# Tuning a nanobody against an HxlR family regulator

The target is a DNA-binding HxlR family transcriptional regulator from Actinoplanes campanulatus.

Target sequence: MATDILRRVGEKWSVLLLAVLQHGPRSFNQLDRTVEGLSRRILTRTLRALEGDGLISRRPAGDRMEYALTDLGRSLLPLIVAIGEWAFEHAPQIEAARQRGGVR

Starting nanobody, numbered sequentially: QVQLQESGGGLVQPGGSLRLSCAASGTISDSNILGWYRQAPGKERELVASILFRGLTLYAESVEGRFTISRDNVKNTLYLQMNSLKPEDTAMYYCRDFITGSWGQGTQVTVSS

Backbone model:
Amino acid sequence: MATDILRRVGEKWSVLLLAVLQHGPRSFNQLDRTVEGLSRRILTRTLRALEGDGLISRRPAGDRMEYALTDLGRSLLPLIVAIGEWAFEHAPQIEAARQRGGVR
Amino acid sequence: QVQLQESGGGLVQPGGSLRLSCAASGTISDSNILGWYRQAPGKERELVASILFRGLTLYAESVEGRFTISRDNVKNTLYLQMNSLKPEDTAMYYCRDFITGSWGQGTQVTVSS
């Protein structure tokens, strides 16, 4: 359970889709056009995984279905951002450590 | 509306480097989701790199460790630093704003001996 959520945070397509949905609900076709170059198979698999984790929901919007962040998904995004900010802030230190390890 | 214009492409030998720039006419902020795509002849356009938030960047597996995406909000510019270039990196490169759907016009990168 917790390990699967942590794995999700490390998956680039999952994070991208969550970030896009932060800006509002979107249909499958809107997401497909928004992330052009992502295969529809990968998009479908990723959306199913996010829905299965309760991070997004699929709901009616007129005559079509759309995806939206749940309260749970919306609560996760700031943590993902914080991890990114930590990595950005500490990138020089991490790179320096990698260089020392490689010299050995 | 955000208008995007790429530059910095060119012909380079394998192992070389190029830095692509994407100038935006509007303000680029941390809330904008920006990225670089590429399209080789006869292939579909593919995502190369994206920058989602301050400090959060994503890369295609084929370019990870060689390419670096960054942005300068003061200059209103998105960058792609491309190192250790391979013939497989030959493509037209486009920048994109994921929220508006806007594309740039593209800049050609050709890697050949």

All structures and outcomes here are computed, not measured.

## L to G at position 56

The starting nanobody, our first template, has no reliable pose, so its L56 has no assignable contacts. What does removing this CDR2 side chain do?

Result: Predicted affinity falls. The pose stays uncertain, leaving no contacts to explain why.

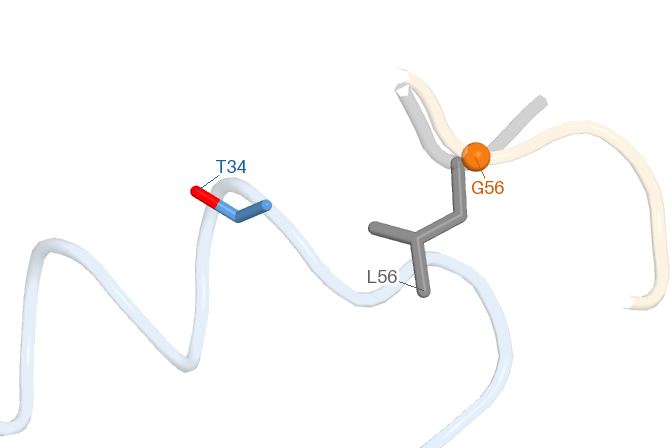
G56 and target T34, with the old binder overlaid on the new pose; close-ups show old side chains gray, new ones orange and target residues blue. The close-ups each come from a single predicted structure, whose polar contacts are dashed; the text follows the consensus of the predictions, so the two can differ.

## F to L at position 98

The binder's F98, in CDR3, also lacks dependable contacts. How does a smaller hydrophobic residue fare?

Result: Predicted affinity rises, and this candidate becomes the template. A credible pose emerges with L98 against target T34, where leucine may fit more easily than a ring.

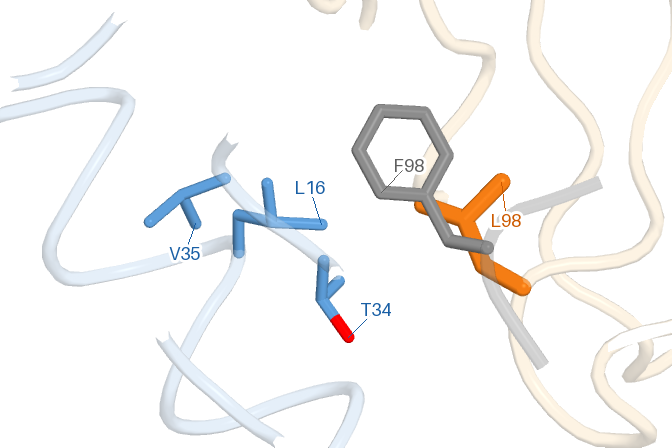
L98 with target L16, T34 and V35.

## R to G at position 54, G to E at position 55

In CDR2, R54 rests on target F88, while G55 grazes target G84, A87 and F88. What if both change?

Result: Predicted affinity falls steeply, and the pose becomes unreliable. Losing arginine's contact or crowding the helix with glutamate could be responsible.

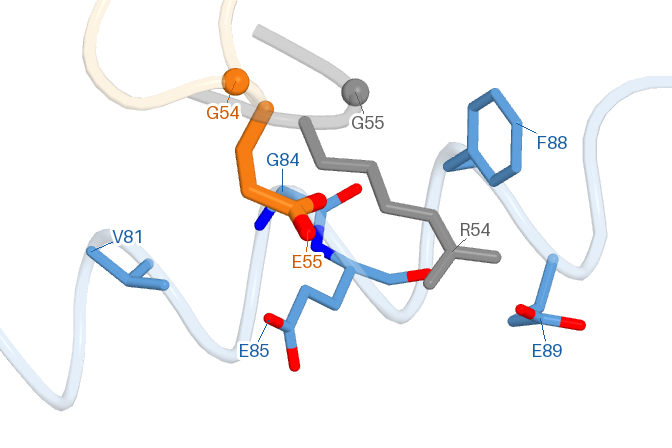
G54 and E55 overlaid on the template's pose, near target G84, E85 and F88.

## L to I at position 56, I to V at position 99

The binder's L56 sits on target I80 and G84, and its I99 on target H23. Do subtle hydrophobic swaps matter?

Result: Predicted affinity rises, so both changes enter the template. The contacts persist, and V99 adds a backbone hydrogen bond to target R26. Binder F53 and R54 gain contacts with target V15 and E85, respectively. The fit seems snugger, though neither change can be credited alone.

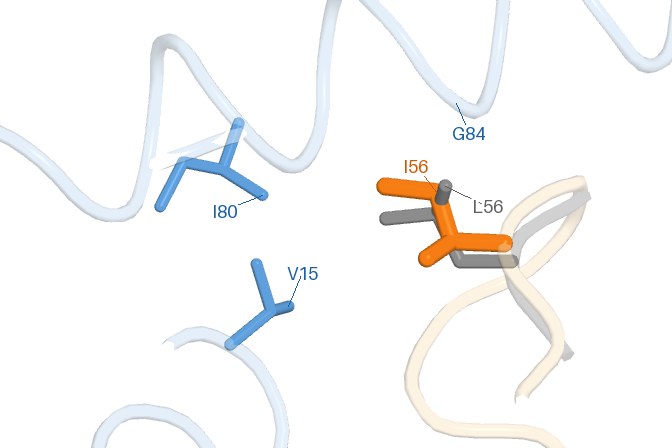
I56 with target V15, I80 and G84.

## L to D at position 58

CDR2's L58 nestles against target K12, W13 and L16. Can an acid serve beside that lysine?

Result: Predicted affinity falls sharply, with no trustworthy pose. The patch is probably too greasy for aspartate, since even lysine offers a long hydrocarbon stem.

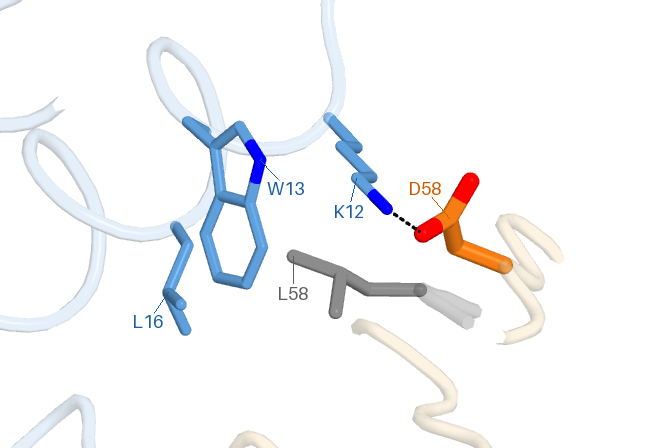
D58 with target K12, W13 and L16.

## L to Y at position 52, R to N at position 54

The binder's L52 contacts target V15 and L16. Its R54 lies on target E85 and F88, forming a salt bridge with E85. How do tyrosine and asparagine compare?

Result: A large fall in predicted affinity follows, and the pose is lost. Tyrosine may be too bulky, and neutral asparagine cannot form the salt bridge.

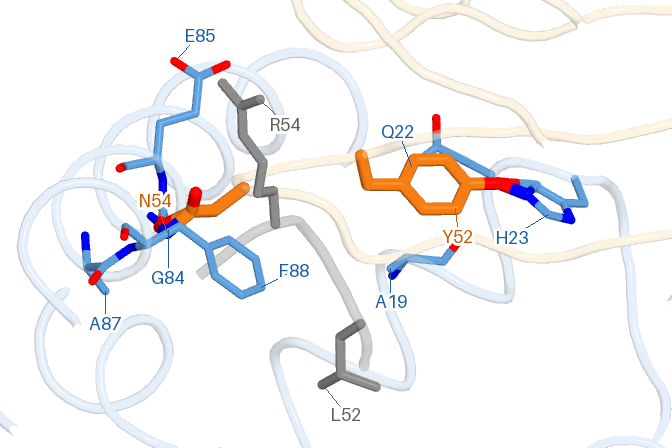
Y52 and N54 with target residues including A19, H23, E85 and F88.

## S to D at position 31, I to A at position 33

In CDR1, S31 makes a backbone hydrogen bond with target H23, and I33 covers target A19 and V20. What do an acid and a shorter side chain bring?

Result: Predicted affinity falls a long way, leaving no clear pose. Alanine likely exposes the hydrophobic patch, though aspartate may also contribute.

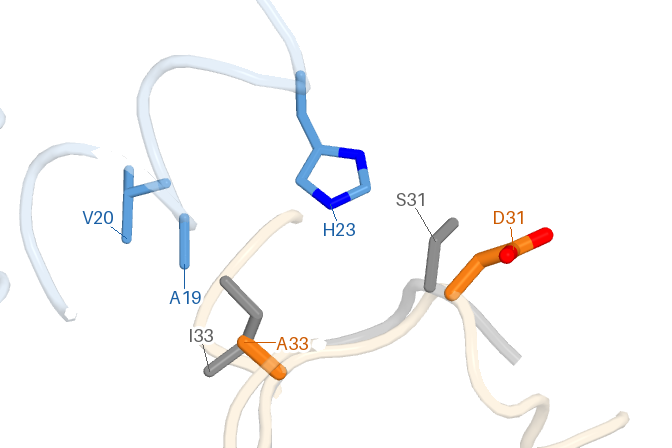
D31 and A33 overlaid on the template's pose, near target A19, V20 and H23.

## L to R at position 52

Can arginine take over the binder's contact between L52 and target V15 and L16?

Result: Predicted affinity falls heavily, and no convincing pose remains. Like tyrosine, arginine is larger and more polar than leucine, which probably suits this nonpolar spot poorly.

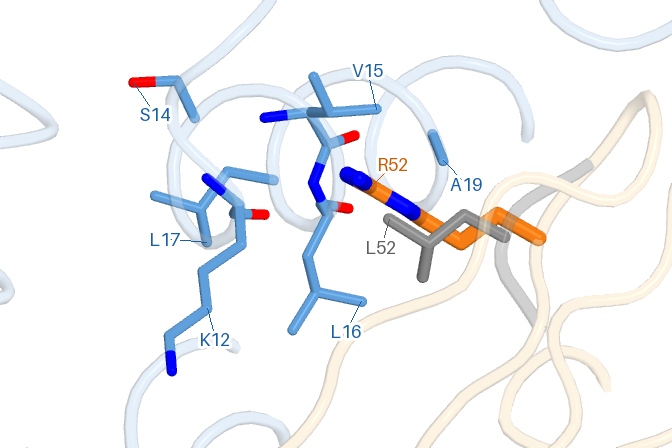
R52 overlaid on the template's pose, near target K12, V15, L16 and A19.

## G to Y at position 55, L to F at position 58

The binder's G55 skims target G84, A87 and F88, while L58 meets target K12, W13 and L16. What happens with two aromatic rings?

Result: Predicted affinity falls sharply. F58 keeps leucine's partners and Y55 presses on target G84, but the nanobody shifts. Despite gains along CDR2, binder I33 loses target A19, and framework Y37 loses its hydrogen bond to target T34 and contact with E36. The added bulk may displace the binder.

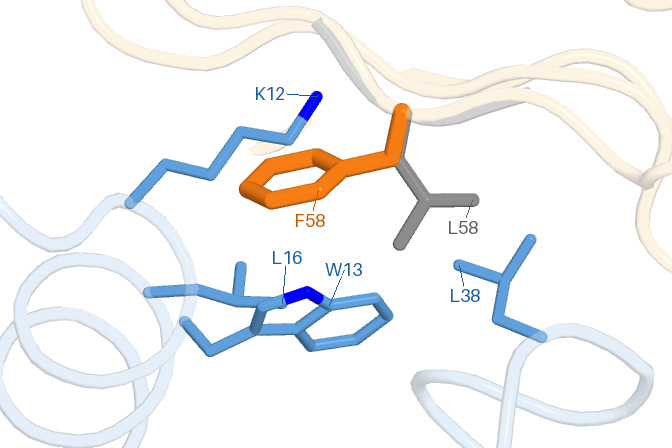
F58 with target K12, W13, L16 and L38, with the old binder overlaid on the new pose.

## S to N at position 31, L to I at position 58

Binder S31 bonds to target H23 through the backbone, and L58 touches target K12, W13 and L16. What about chemically similar replacements?

Result: Predicted affinity holds about level, and the template stays. N31 keeps the bond, while I58 retains target K12 and L16 but misses W13. Binder F53 also loses target V15. Both positions seem to tolerate close relatives.

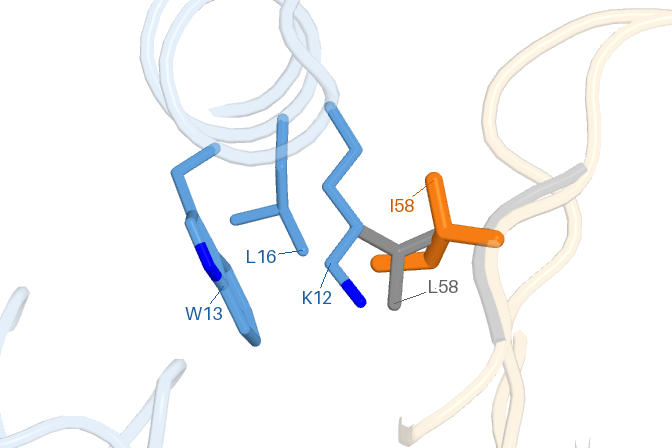
I58 with target K12, W13 and L16.

## G to Y at position 55

Binder G55 only brushes target G84, A87 and F88. What does tyrosine do on its own?

Result: Predicted affinity falls markedly. Y55 reaches target E85 and F88, and binder L52 gains target A19. However, binder F53 loses target V15 and I80, and R54 no longer lies against target E85. The ring appears to pry its neighbors away.

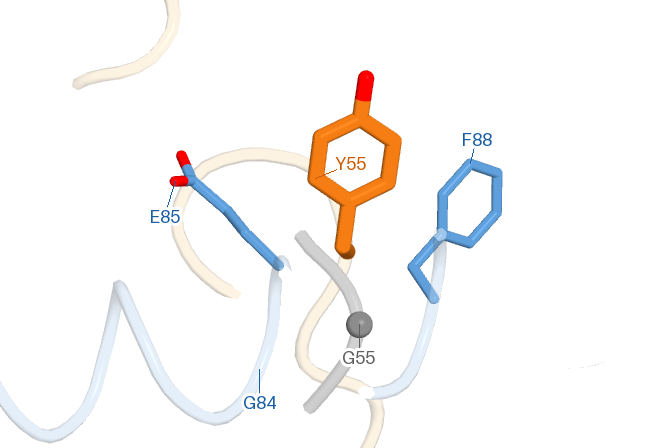
Y55 with target G84, E85 and F88.

## F to V at position 53, I to L at position 56

The binder's F53 spans target V15, A19, I80 and V81, while I56 contacts target I80 and G84. Can valine and leucine cover this surface?

Result: Predicted affinity falls. V53 keeps only target V81, L56 merely grazes target V15, I80 and G84, and binder R54 loses target F88. Valine is probably too short to bridge both helical stretches, though position 56 may matter too.

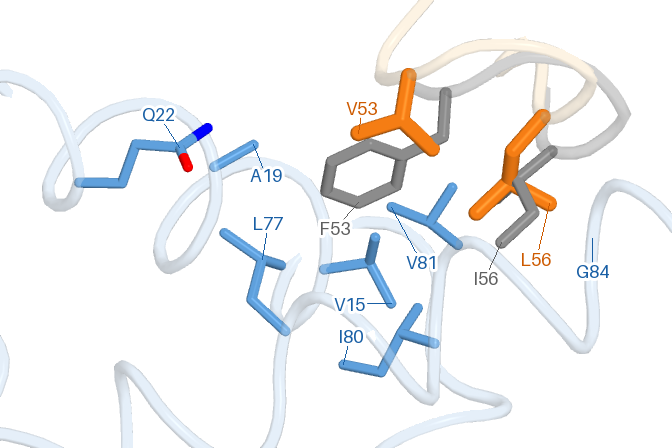
V53 and L56 with target residues including V15, A19, I80 and V81.

## I to R at position 33, L to M at position 58

Binder I33 lies on target A19 and V20, and L58 on target K12, W13 and L16. How do longer, flexible side chains behave?

Result: Predicted affinity falls steeply, and the pose turns uncertain. Placing a charge on a nonpolar patch is a plausible cause, but methionine's part is unknown.

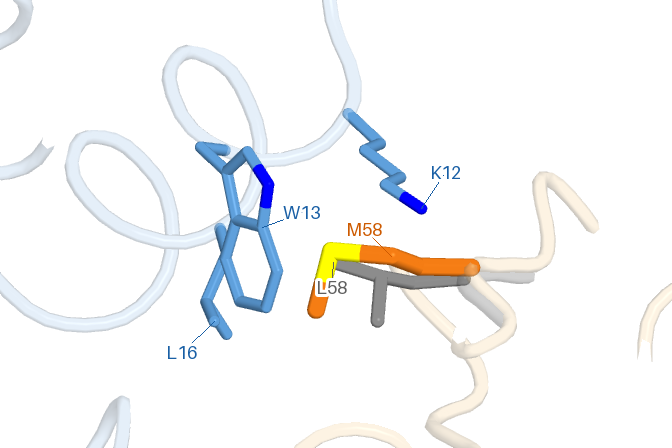
M58 overlaid on the template's pose, near target K12, W13 and L16.

## I to Q at position 33

Can a neutral polar residue replace the binder's I33 over target A19 and V20?

Result: This change alone brings a large fall in predicted affinity and no dependable pose. Those target side chains offer an amide no hydrogen bonds, so the site likely needs hydrophobic cover.

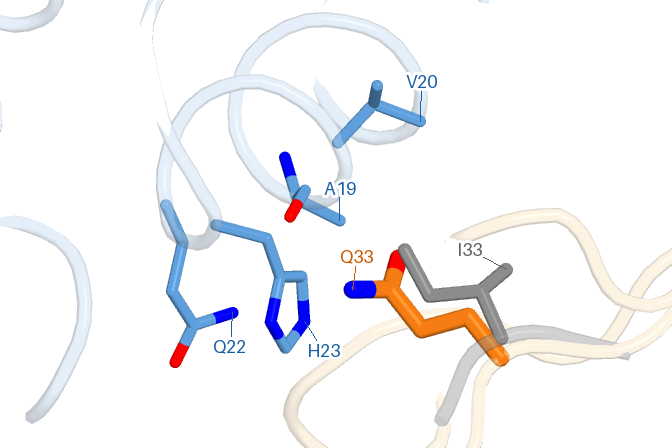
Q33 overlaid on the template's pose, near target A19, V20, Q22 and H23.

## S to T at position 31, G to E at position 101

Binder S31 has its backbone bond with target H23, while CDR3's G101 has no consistent partner. What do threonine and glutamate do?

Result: Predicted affinity rises, and the template takes both changes. T31 keeps the bond, E101 lightly touches target R26 and Q30, and framework R45 gains a salt bridge with target E36. Attraction between E101 and R26 may help, but the changes are not tested separately.

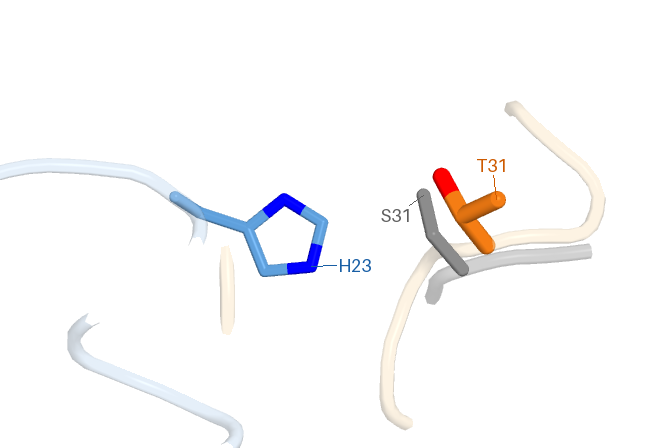
T31 with target H23.

## L to G at position 58, E to D at position 101

The binder's L58 covers target K12, W13 and L16, and E101 skims target R26 and Q30. What if both shrink?

Result: Predicted affinity falls drastically, with no reliable pose. Stripping away leucine's hydrophobic contact seems a likelier cause than shortening a peripheral acid.

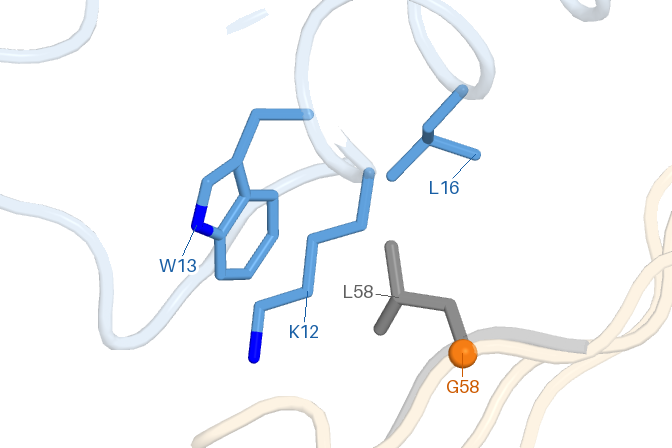
G58 overlaid on the template's pose, near target K12, W13 and L16.

## G to W at position 55, L to V at position 98

Binder G55 lightly meets target G84, A87 and F88, and L98 rests on target T34. What comes of enlarging one and trimming the other?

Result: Predicted affinity falls. W55 contacts target V81, G84 and E85, and V98 keeps target T34, but the pose moves. Binder T31 gains contacts, while I33 loses target A19 and V20 and Y37 loses its hydrogen bond to target T34. Bulk at 55 may again displace the nanobody.

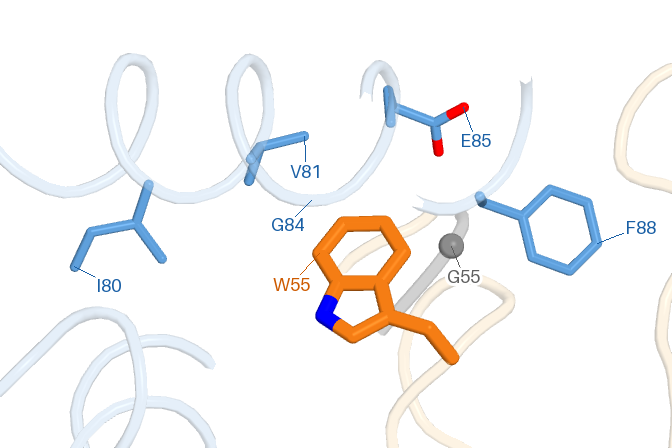
W55 with target I80, V81, G84, E85 and F88.

## I to N at position 56, V to M at position 99

Binder I56 sits on target I80 and G84. Binder V99 touches target H23 and makes a backbone bond with R26. How do asparagine and methionine fit?

Result: Predicted affinity falls sharply. N56 makes only faint contacts, and M99 reaches target V20 and H23 but lacks the R26 bond. Binder F53 loses target V15 and I80, and Y37 stops lying against target T34. Either change could loosen the interface.

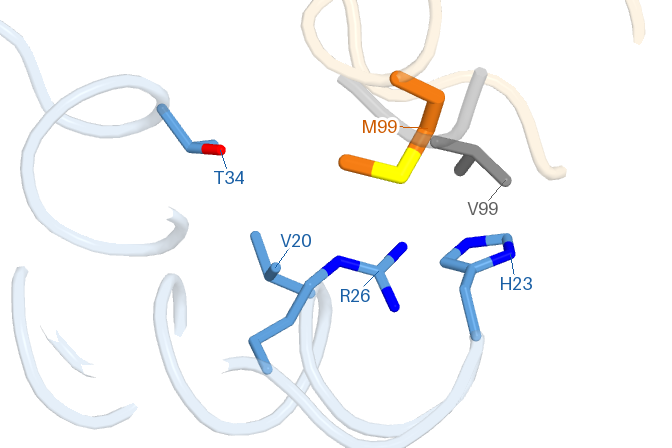
M99 with target V20, H23, R26 and T34.

## I to L at position 33, F to L at position 53

Binder I33 contacts target A19 and V20, while F53 spans target V15, A19, I80 and V81. Does leucine serve at both?

Result: Predicted affinity falls substantially. L33 adds target H23, but L53 retains only target I80 and V81. As with valine, the ring's reach may be what is missing, although L33 could share responsibility.

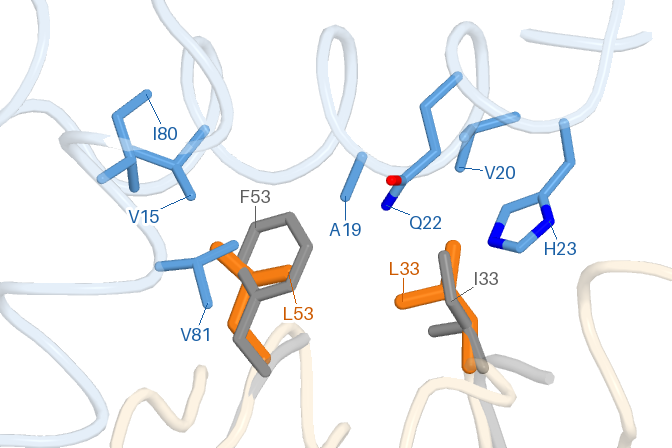
L33 and L53 with target residues including V15, A19, V20, I80 and V81.

## What this target wants

The best design carries T31, I56, L98, V99 and E101. Its predicted affinity is far above the start's, and its modelled interface is moderately confident.

Final sequence: QVQLQESGGGLVQPGGSLRLSCAASGTISDTNILGWYRQAPGKERELVASILFRGITLYAESVEGRFTISRDNVKNTLYLQMNSLKPEDTAMYYCRDLVTESWGQGTQVTVSS

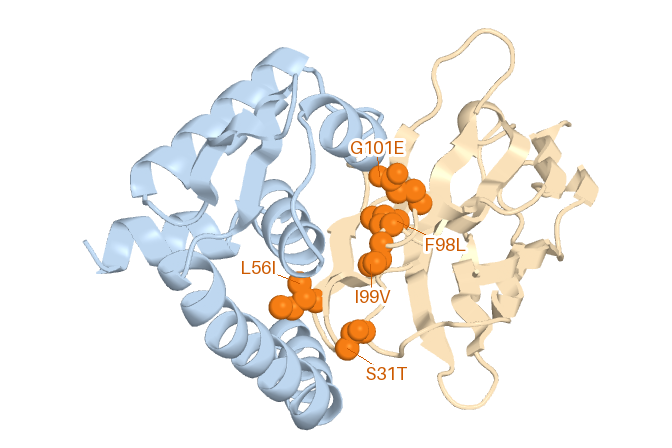
The final complex, with the target pale blue, the binder pale orange and changed side chains as orange spheres.

The predictions favor closely fitting hydrophobic side chains on the target's helices. These are binder I33 over target A19 and V20, L52 on V15 and L16, an aromatic F53 bridging V15 and A19 to I80 and V81, I56 on I80 and G84, and leucine or perhaps isoleucine at 58 against K12 and L16. In CDR3, they favor modestly sized L98 and V99 against target T34 and H23.

Polar contacts complete the modelled interface. Binder R54 and R45 pair with target E85 and E36, respectively, while binder T31, Y37 and V99 hydrogen-bond to target H23, T34 and R26. The framework residues are untested.

The predictions argue against polar or charged side chains at binder positions 33, 52 and 58, and against replacing G55 with a ring, whose new contacts come at the expense of existing ones.